Biochemist: The site on this bacterial ParE-like toxin domain-containing protein mixes greasy side chains with hydroxyls and positive charges. How does a nanobody cover such a surface without stranding the polar groups it takes out of water?

The target sequence is: MKHKTASSFWTCYQRLPLEIRNLADKNFKLLKTDPSYPSLQFKKVGKVWSVRVGSHYRAVATPIEGGFLWIWIGTHAQYDKLL

The starting nanobody is: QVQLVESGGGLVQAGGSLRLSCAASGRVPFIFLMGWYRQAPGKQRELVAAIRFNDKIDYGDFVKGRFTISRGNAKNTVYLQMNSLSVEDTAVYYCAASDQFPINLETVRESDYNYWGQGTQVTVSS

Computed backbone of the complex, before any changes:
């Protein structure tokens, strides 16, 4: 399963606190090995996919052939306004 | 770089319909927002319709259910179906797109679009 990352994701990622960047890296590694791991909450929401990053953050991807393109990461509050 | 190409403009009688198309070509990044703006002579450019990557849609107030924005099957293609046209709809219609995530903006402003088409003329005769 492919995981690709858009430039828009890195723009958002660079603005995160270091602790959250580290947790995102950890969760992305876990996602690659066990996408059904419960704490990830990797799920489809409308036309996009979402994964949890700690208690207050989420990352968003759009499906592509054979995988996902990660387009955004941010707070759950921002996620609610966006979607 | 990204090019937006509009098509489908032309002359139509009042009460008639017209369908505009816009496709993005070139090395296209992820597009978060595509939409239509229009500008009549001597007037400011105004929002007609916008569609977000999650299919949330915004319409200009003057649309009043007459126009519908939709996605095409082709990647980065949008349509504007325009029904019940009146002389007041005569304008140049522009396709616009943004590759910027509107993370800090509750509303999308005209300045947030970073790609613009050349425009297509729509003329409504009485």
């Amino acid at each position: 399963m492919k995981h690709k990352t858009a430039s828009s994701f890195w723009t958002c990622y660079q603005r995160l606190p270091l602790e959250i960047r580290n947790l995102a890296d950890k969760n992305f590694k876990l996602l690659k090995t066990d996408p059904s791991y419960p704490s990830l909450q990797f799920k489809k929401v409308g036309k996009v996919w979402s994964v949890r990053v700690g208690s207050h953050y989420r990352a968003v991807a759009t499906p592509i052939e054979g995988g996902f393109l990660w387009i955004w990461i941010g707070t759950h509050a921002q996620y609610d306004k966006l979607l | 770089q990204v090019q937006l190409v509009e098509s489908g403009g032309g002359l139509v009688q009042a009460g008639g319909s017209l369908r505009l198309s816009c496709a993005a070509s070139g090395r296209v990044p992820f597009i978060f927002l595509m939409g239509w703006y229009r500008q009549a002579p001597g007037k400011q450019r105004e929002l007609v319709a916008a569609i977000r990557f999650n299919d949330k849609i915004d319409y200009g107030d003057f649309v009043k259910g007459r126009f519908t924005i939709s996605r095409g099957n082709a990647k980065n293609t949008v349509y504007l179906q325009m029904n019940s046209l009146s002389v007041e709809d005569t304008a140049v219609y522009y396709c616009a797109a943004s590759d910027q995530f509107p993370i800090n903006l509750e509303t999308v402003r005209e300045s947030d679009y970073n790609y613009w088409g050349q425009g297509t003329q729509v003329t409504v005769s009485s």

Structural biologist: We can compare swaps in the nanobody, judging each against the parent, meaning the best design so far. The structures, and the binding verdicts drawn from them, are computed rather than measured. Numbering runs sequentially along each chain and follows no antibody scheme.

Biochemist: The first round is F53N, in CDR2. Does it gain or lose affinity?

Structural biologist: It loses a great deal of predicted affinity. F53 rests against the target's V48, I71 and L82, whereas the asparagine variant cannot be placed reliably. A small amide probably makes a poor cover for that hydrophobic patch.

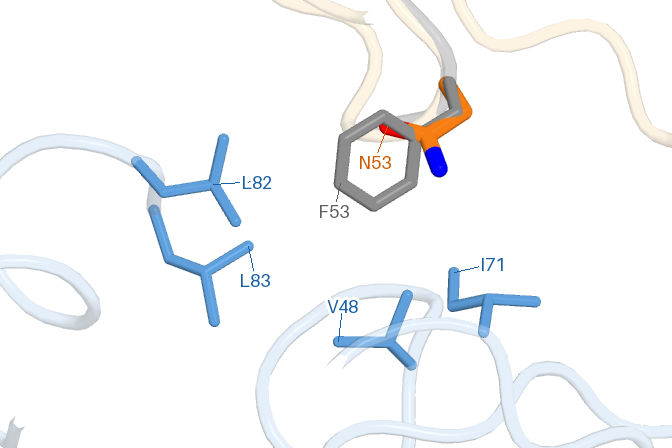
F53N laid onto the parent's pose, with the old side chain gray, the new one orange and target V48, I71, L82 and L83 blue. Here and below, any dashes link polar atoms that lie close in one sampled model; only those that persist from model to model count as bonds in the text.

Biochemist: Is P29D, in CDR1, worse at binding than the parent?

Structural biologist: No, it is predicted to be far better, and becomes the parent. Proline makes no consistent contact, but aspartate meets target A6 and hydrogen-bonds to the backbone of S7. A carboxylate plausibly suits that spot at the start of a helix. Binder Q100 also gains a bond to S7, although binder F32 leaves target S8 and I71.

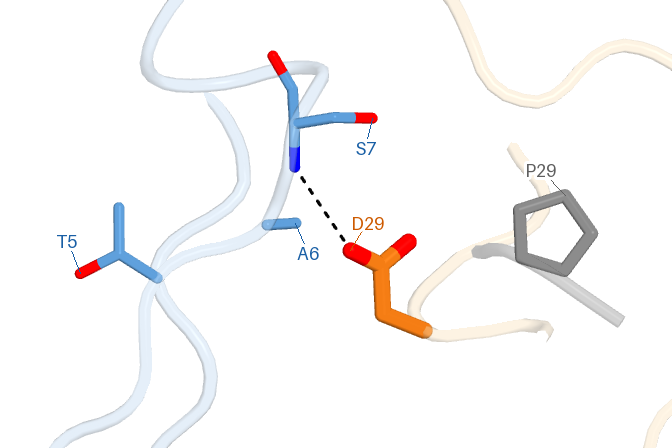
P29D beside target T5, A6 and S7.

Biochemist: How would you tag Q100L, in CDR3: better, worse or tie?

Structural biologist: Worse, by a large computed margin. Glutamine hydrogen-bonds to target S7 and T11. Leucine's side chain can do neither, which may be why no convincing complex emerges.

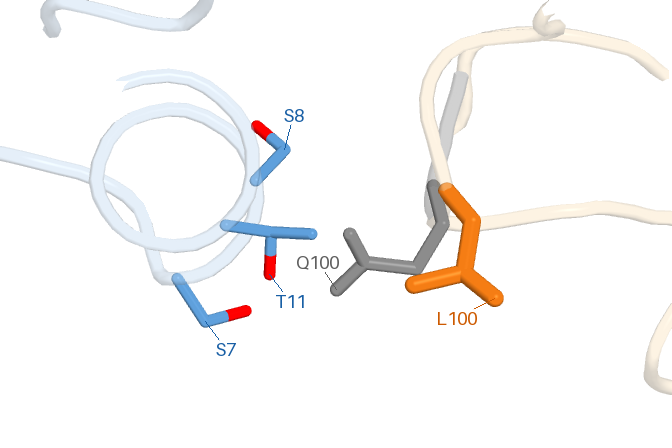
Q100L with target S7, S8 and T11.

Biochemist: Does F30Y, in CDR1, gain or lose affinity?

Structural biologist: It loses predicted affinity. F30 lies on target I71, and tyrosine reaches T62 and L69 as well, but binder Q100 loses its bond to target S7. The added hydroxyl may be awkward to bury, so touching more need not help.

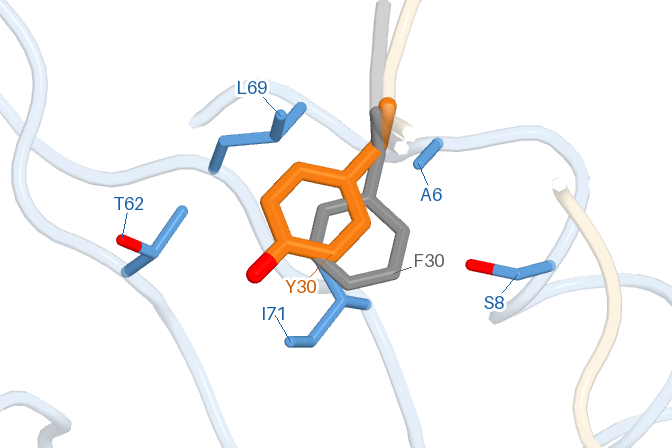
F30Y near target T62, L69 and I71.

Biochemist: Is F30W a worse binder than the parent?

Structural biologist: Yes, far worse in the prediction. Where phenylalanine sits on target I71, tryptophan leaves the binding arrangement uncertain. Its double ring is perhaps too bulky.

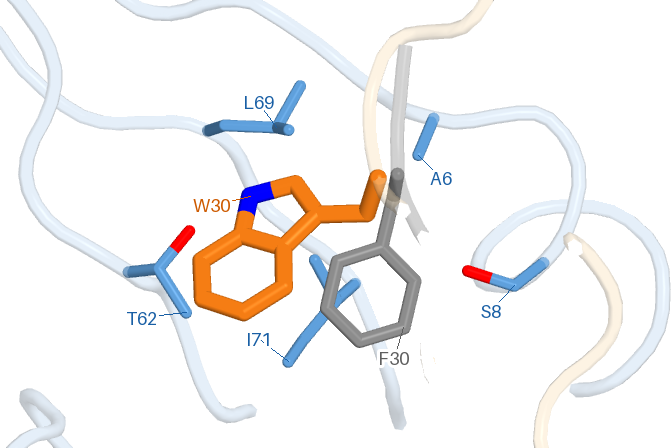
F30W laid onto the parent's pose, near target T62, L69 and I71.

Biochemist: Better, worse or tie for F101I, in CDR3?

Structural biologist: Better, as modelled, and it joins P29D in the parent. Both side chains contact target S8, I71, W72 and L82, so those partners alone don't explain the gain. The smaller residue may let the loops settle, since binder F53 now reaches target T62 and binder I103 reaches target R15.

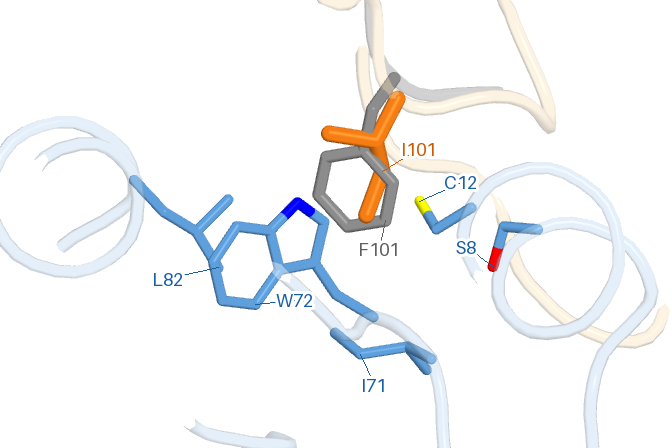
F101I among target S8, I71, W72 and L82.

Biochemist: Does affinity rise or fall with D55T, in CDR2?

Structural biologist: Neither; predicted affinity is about the same, and the parent stays. Aspartate forms a salt bridge with target K47, which threonine only grazes. That ion pair may earn little more than it costs in lost hydration.

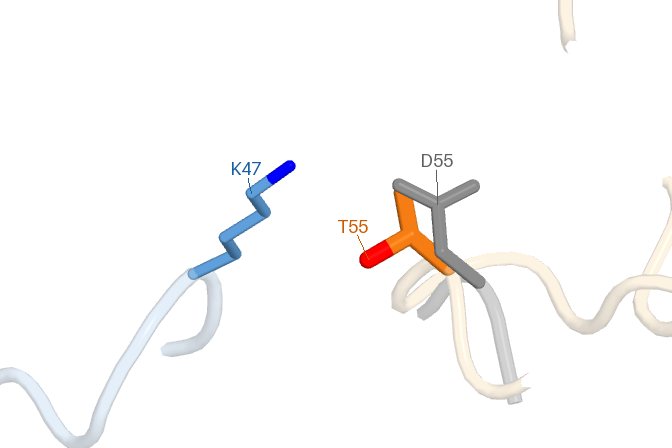
D55T beside target K47.

Biochemist: Is F53I worse than the parent?

Structural biologist: Yes, it is expected to bind far more weakly. Isoleucine keeps target V48 and L82 and adds L83, but gives up T62 and I71. Binder Q100 also loses its bonds to target S7 and T11. Greasiness seems insufficient without the ring's reach.

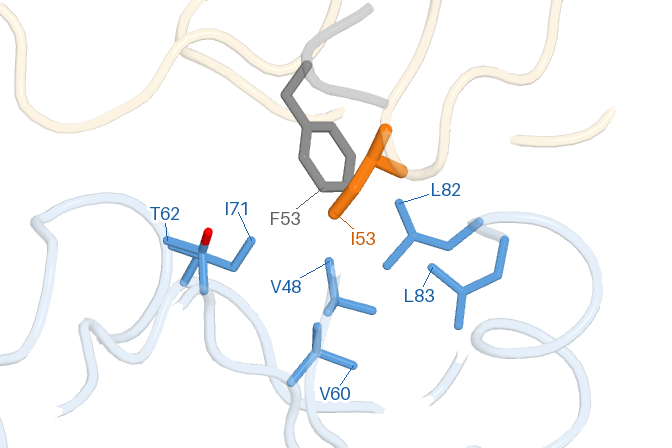
F53I with target V48, T62, I71, L82 and L83.

Biochemist: Which tag fits R52P, in CDR2: better, worse or tie?

Structural biologist: Worse, with a steep predicted drop. Arginine only brushes target K81 and L82, yet the proline variant finds no dependable placement. Those light contacts don't account for it; proline may distort the loop just ahead of binder F53.

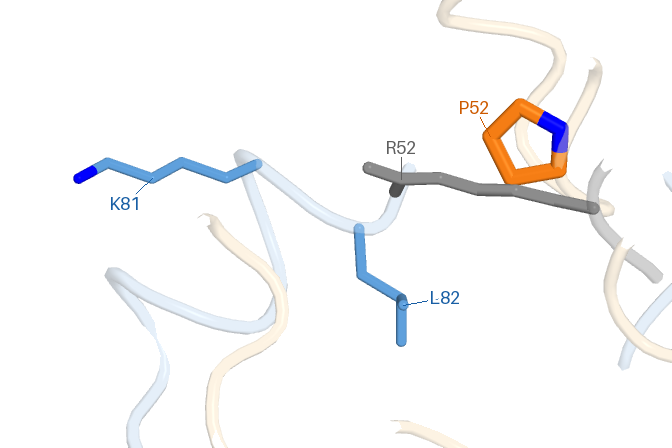
R52P near target K81 and L82.

Biochemist: Does F30L gain or lose affinity?

Structural biologist: It loses heavily in the prediction. In this parent, F30 lies against target L69 and I71, while leucine scarcely reaches L69. Binder D29 also loses its hold on target A6 and S7, so the ring may help position its neighbour.

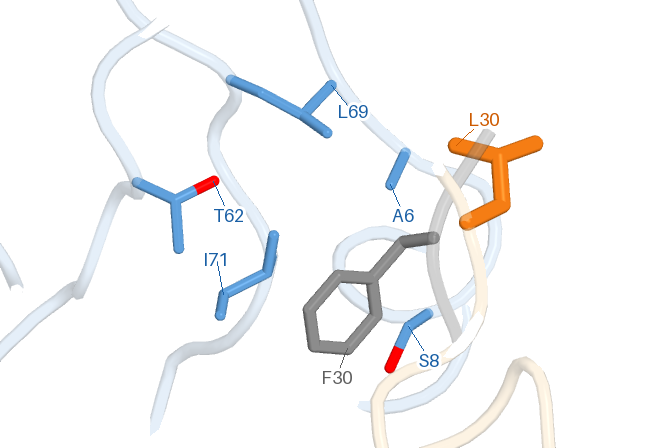
F30L with target A6, L69 and I71.

Biochemist: Is F53K worse at binding?

Structural biologist: Yes, it is computed to be far worse. The ring spans target V48, T62, I71 and L82, and with lysine there is no trustworthy fit. Burying a charge on that largely nonpolar surface is probably costly.

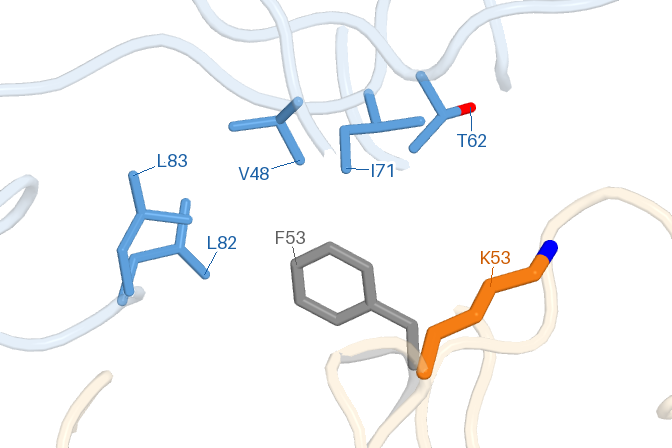
F53K laid onto the parent's pose, among target V48, T62, I71 and L82.

Biochemist: Would you call I103Y, in CDR3, better, worse or a tie?

Structural biologist: A predicted tie, so isoleucine stays. Both residues lean on target R15, and the larger ring brings no new partner.

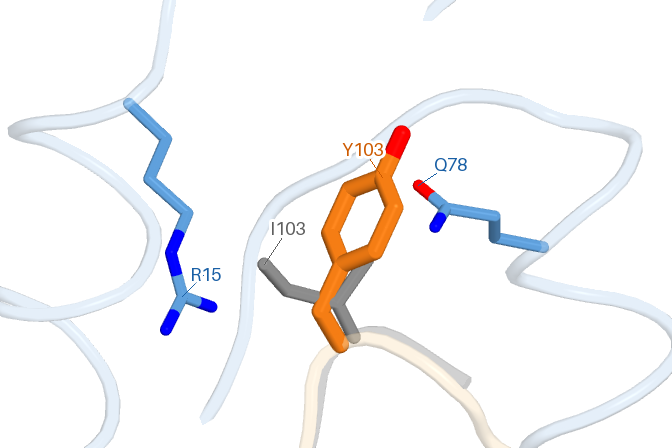
I103Y beside target R15 and Q78.

Biochemist: And does I103P gain or lose affinity?

Structural biologist: Neither; modelled affinity is roughly conserved, and the parent is unchanged. Proline also meets target R15, suggesting that quite different shapes can supply this contact.

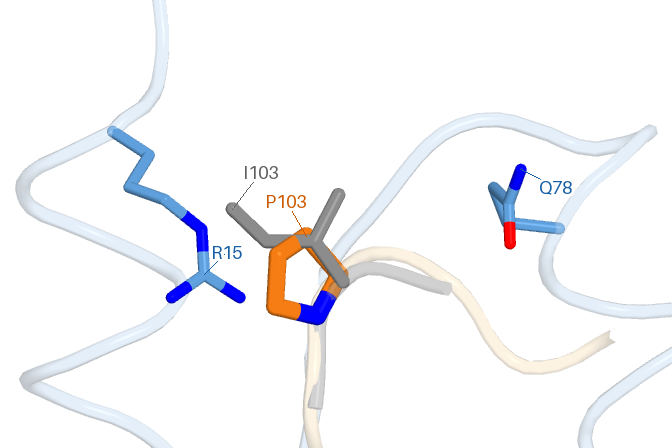
I103P beside target R15 and Q78.

Biochemist: Is N54L, in CDR2, worse than the parent?

Structural biologist: No, it is predicted to be better, and is carried forward. Asparagine only skims target K47, L82 and L83, whereas leucine nestles against K47 and L83, probably using the hydrocarbon part of the lysine. Binder R52 gains a bond to the backbone of target K81. The improvement comes even though binder F53 and I101 both release target L82, and I101 also leaves target I71.

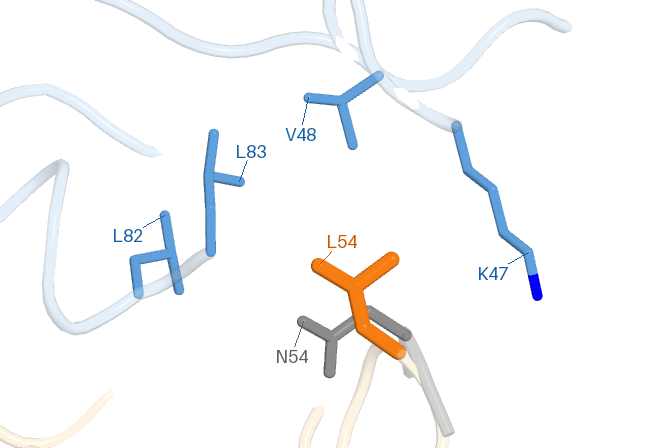
N54L with target K47, V48, L82 and L83.

Biochemist: This round tries F30Y on the new parent. Better, worse or tie?

Structural biologist: Worse, and this time the predicted loss is large. Tyrosine again extends beyond target I71 to T62 and L69. Meanwhile binder R52 loses its bonds to the backbone of target K81 and L82, and binder I101 leaves target S8. Accommodating the hydroxyl may shift the whole nanobody.

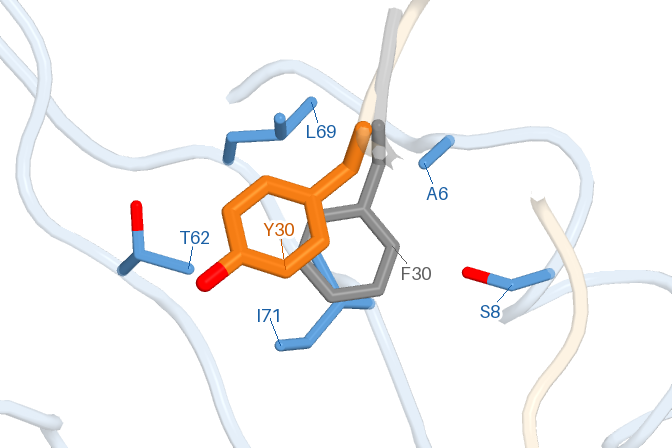
F30Y among target S8, T62, L69 and I71.

Biochemist: Does F53T gain or lose affinity?

Structural biologist: Its computed affinity falls sharply. Phenylalanine covers target V48, T62 and I71, while threonine hardly meets T62. Binder R52 and I101 lose the same contacts as in the previous round. Threonine looks too short to cover the patch.

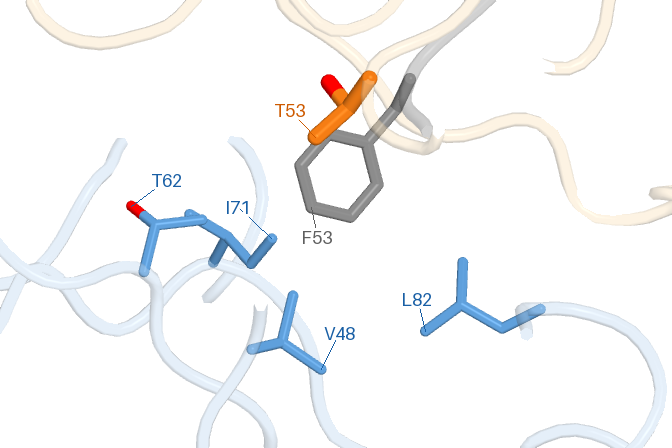
F53T with target V48, T62, I71 and L82.

Biochemist: Which design ranks highest overall?

Structural biologist: P29D/F101I/N54L, which has a confidently modelled interface and is predicted to bind far better than the start.

Its sequence is: QVQLVESGGGLVQAGGSLRLSCAASGRVDFIFLMGWYRQAPGKQRELVAAIRFLDKIDYGDFVKGRFTISRGNAKNTVYLQMNSLSVEDTAVYYCAASDQIPINLETVRESDYNYWGQGTQVTVSS

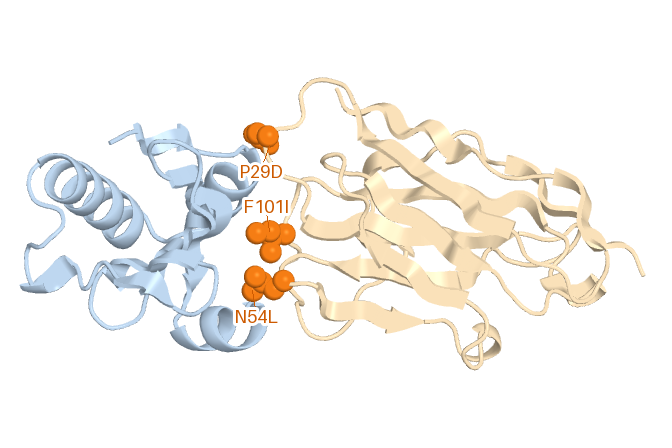
The whole final complex, with the target pale blue, the binder pale orange and the P29D/F101I/N54L side chains as orange spheres.

Biochemist: So what does this target want from a binder?

Structural biologist: The predictions favor phenylalanine at binder positions 30 and 53, both meeting target I71, with F53 also covering target V48 and T62. Around them they favor aliphatic side chains: I101 against target S8 and W72, and L54 against target K47 and L83.

The favored polar residues are D29, bonding to the backbone of target S7, and Q100, bonding to target S7 and T11. Binder R52 bonds to the backbone of target K81 and L82. Binder K56, L105 and E106 also contact that end of the target, but no swap probes them. Binder positions 55 and 103 tolerate the alternatives tried.

The predictions argue against enlarging the ring at 30 or exchanging it for leucine, putting smaller or charged residues at 53, introducing proline at 52, and trading the amide at 100 for leucine's hydrocarbon.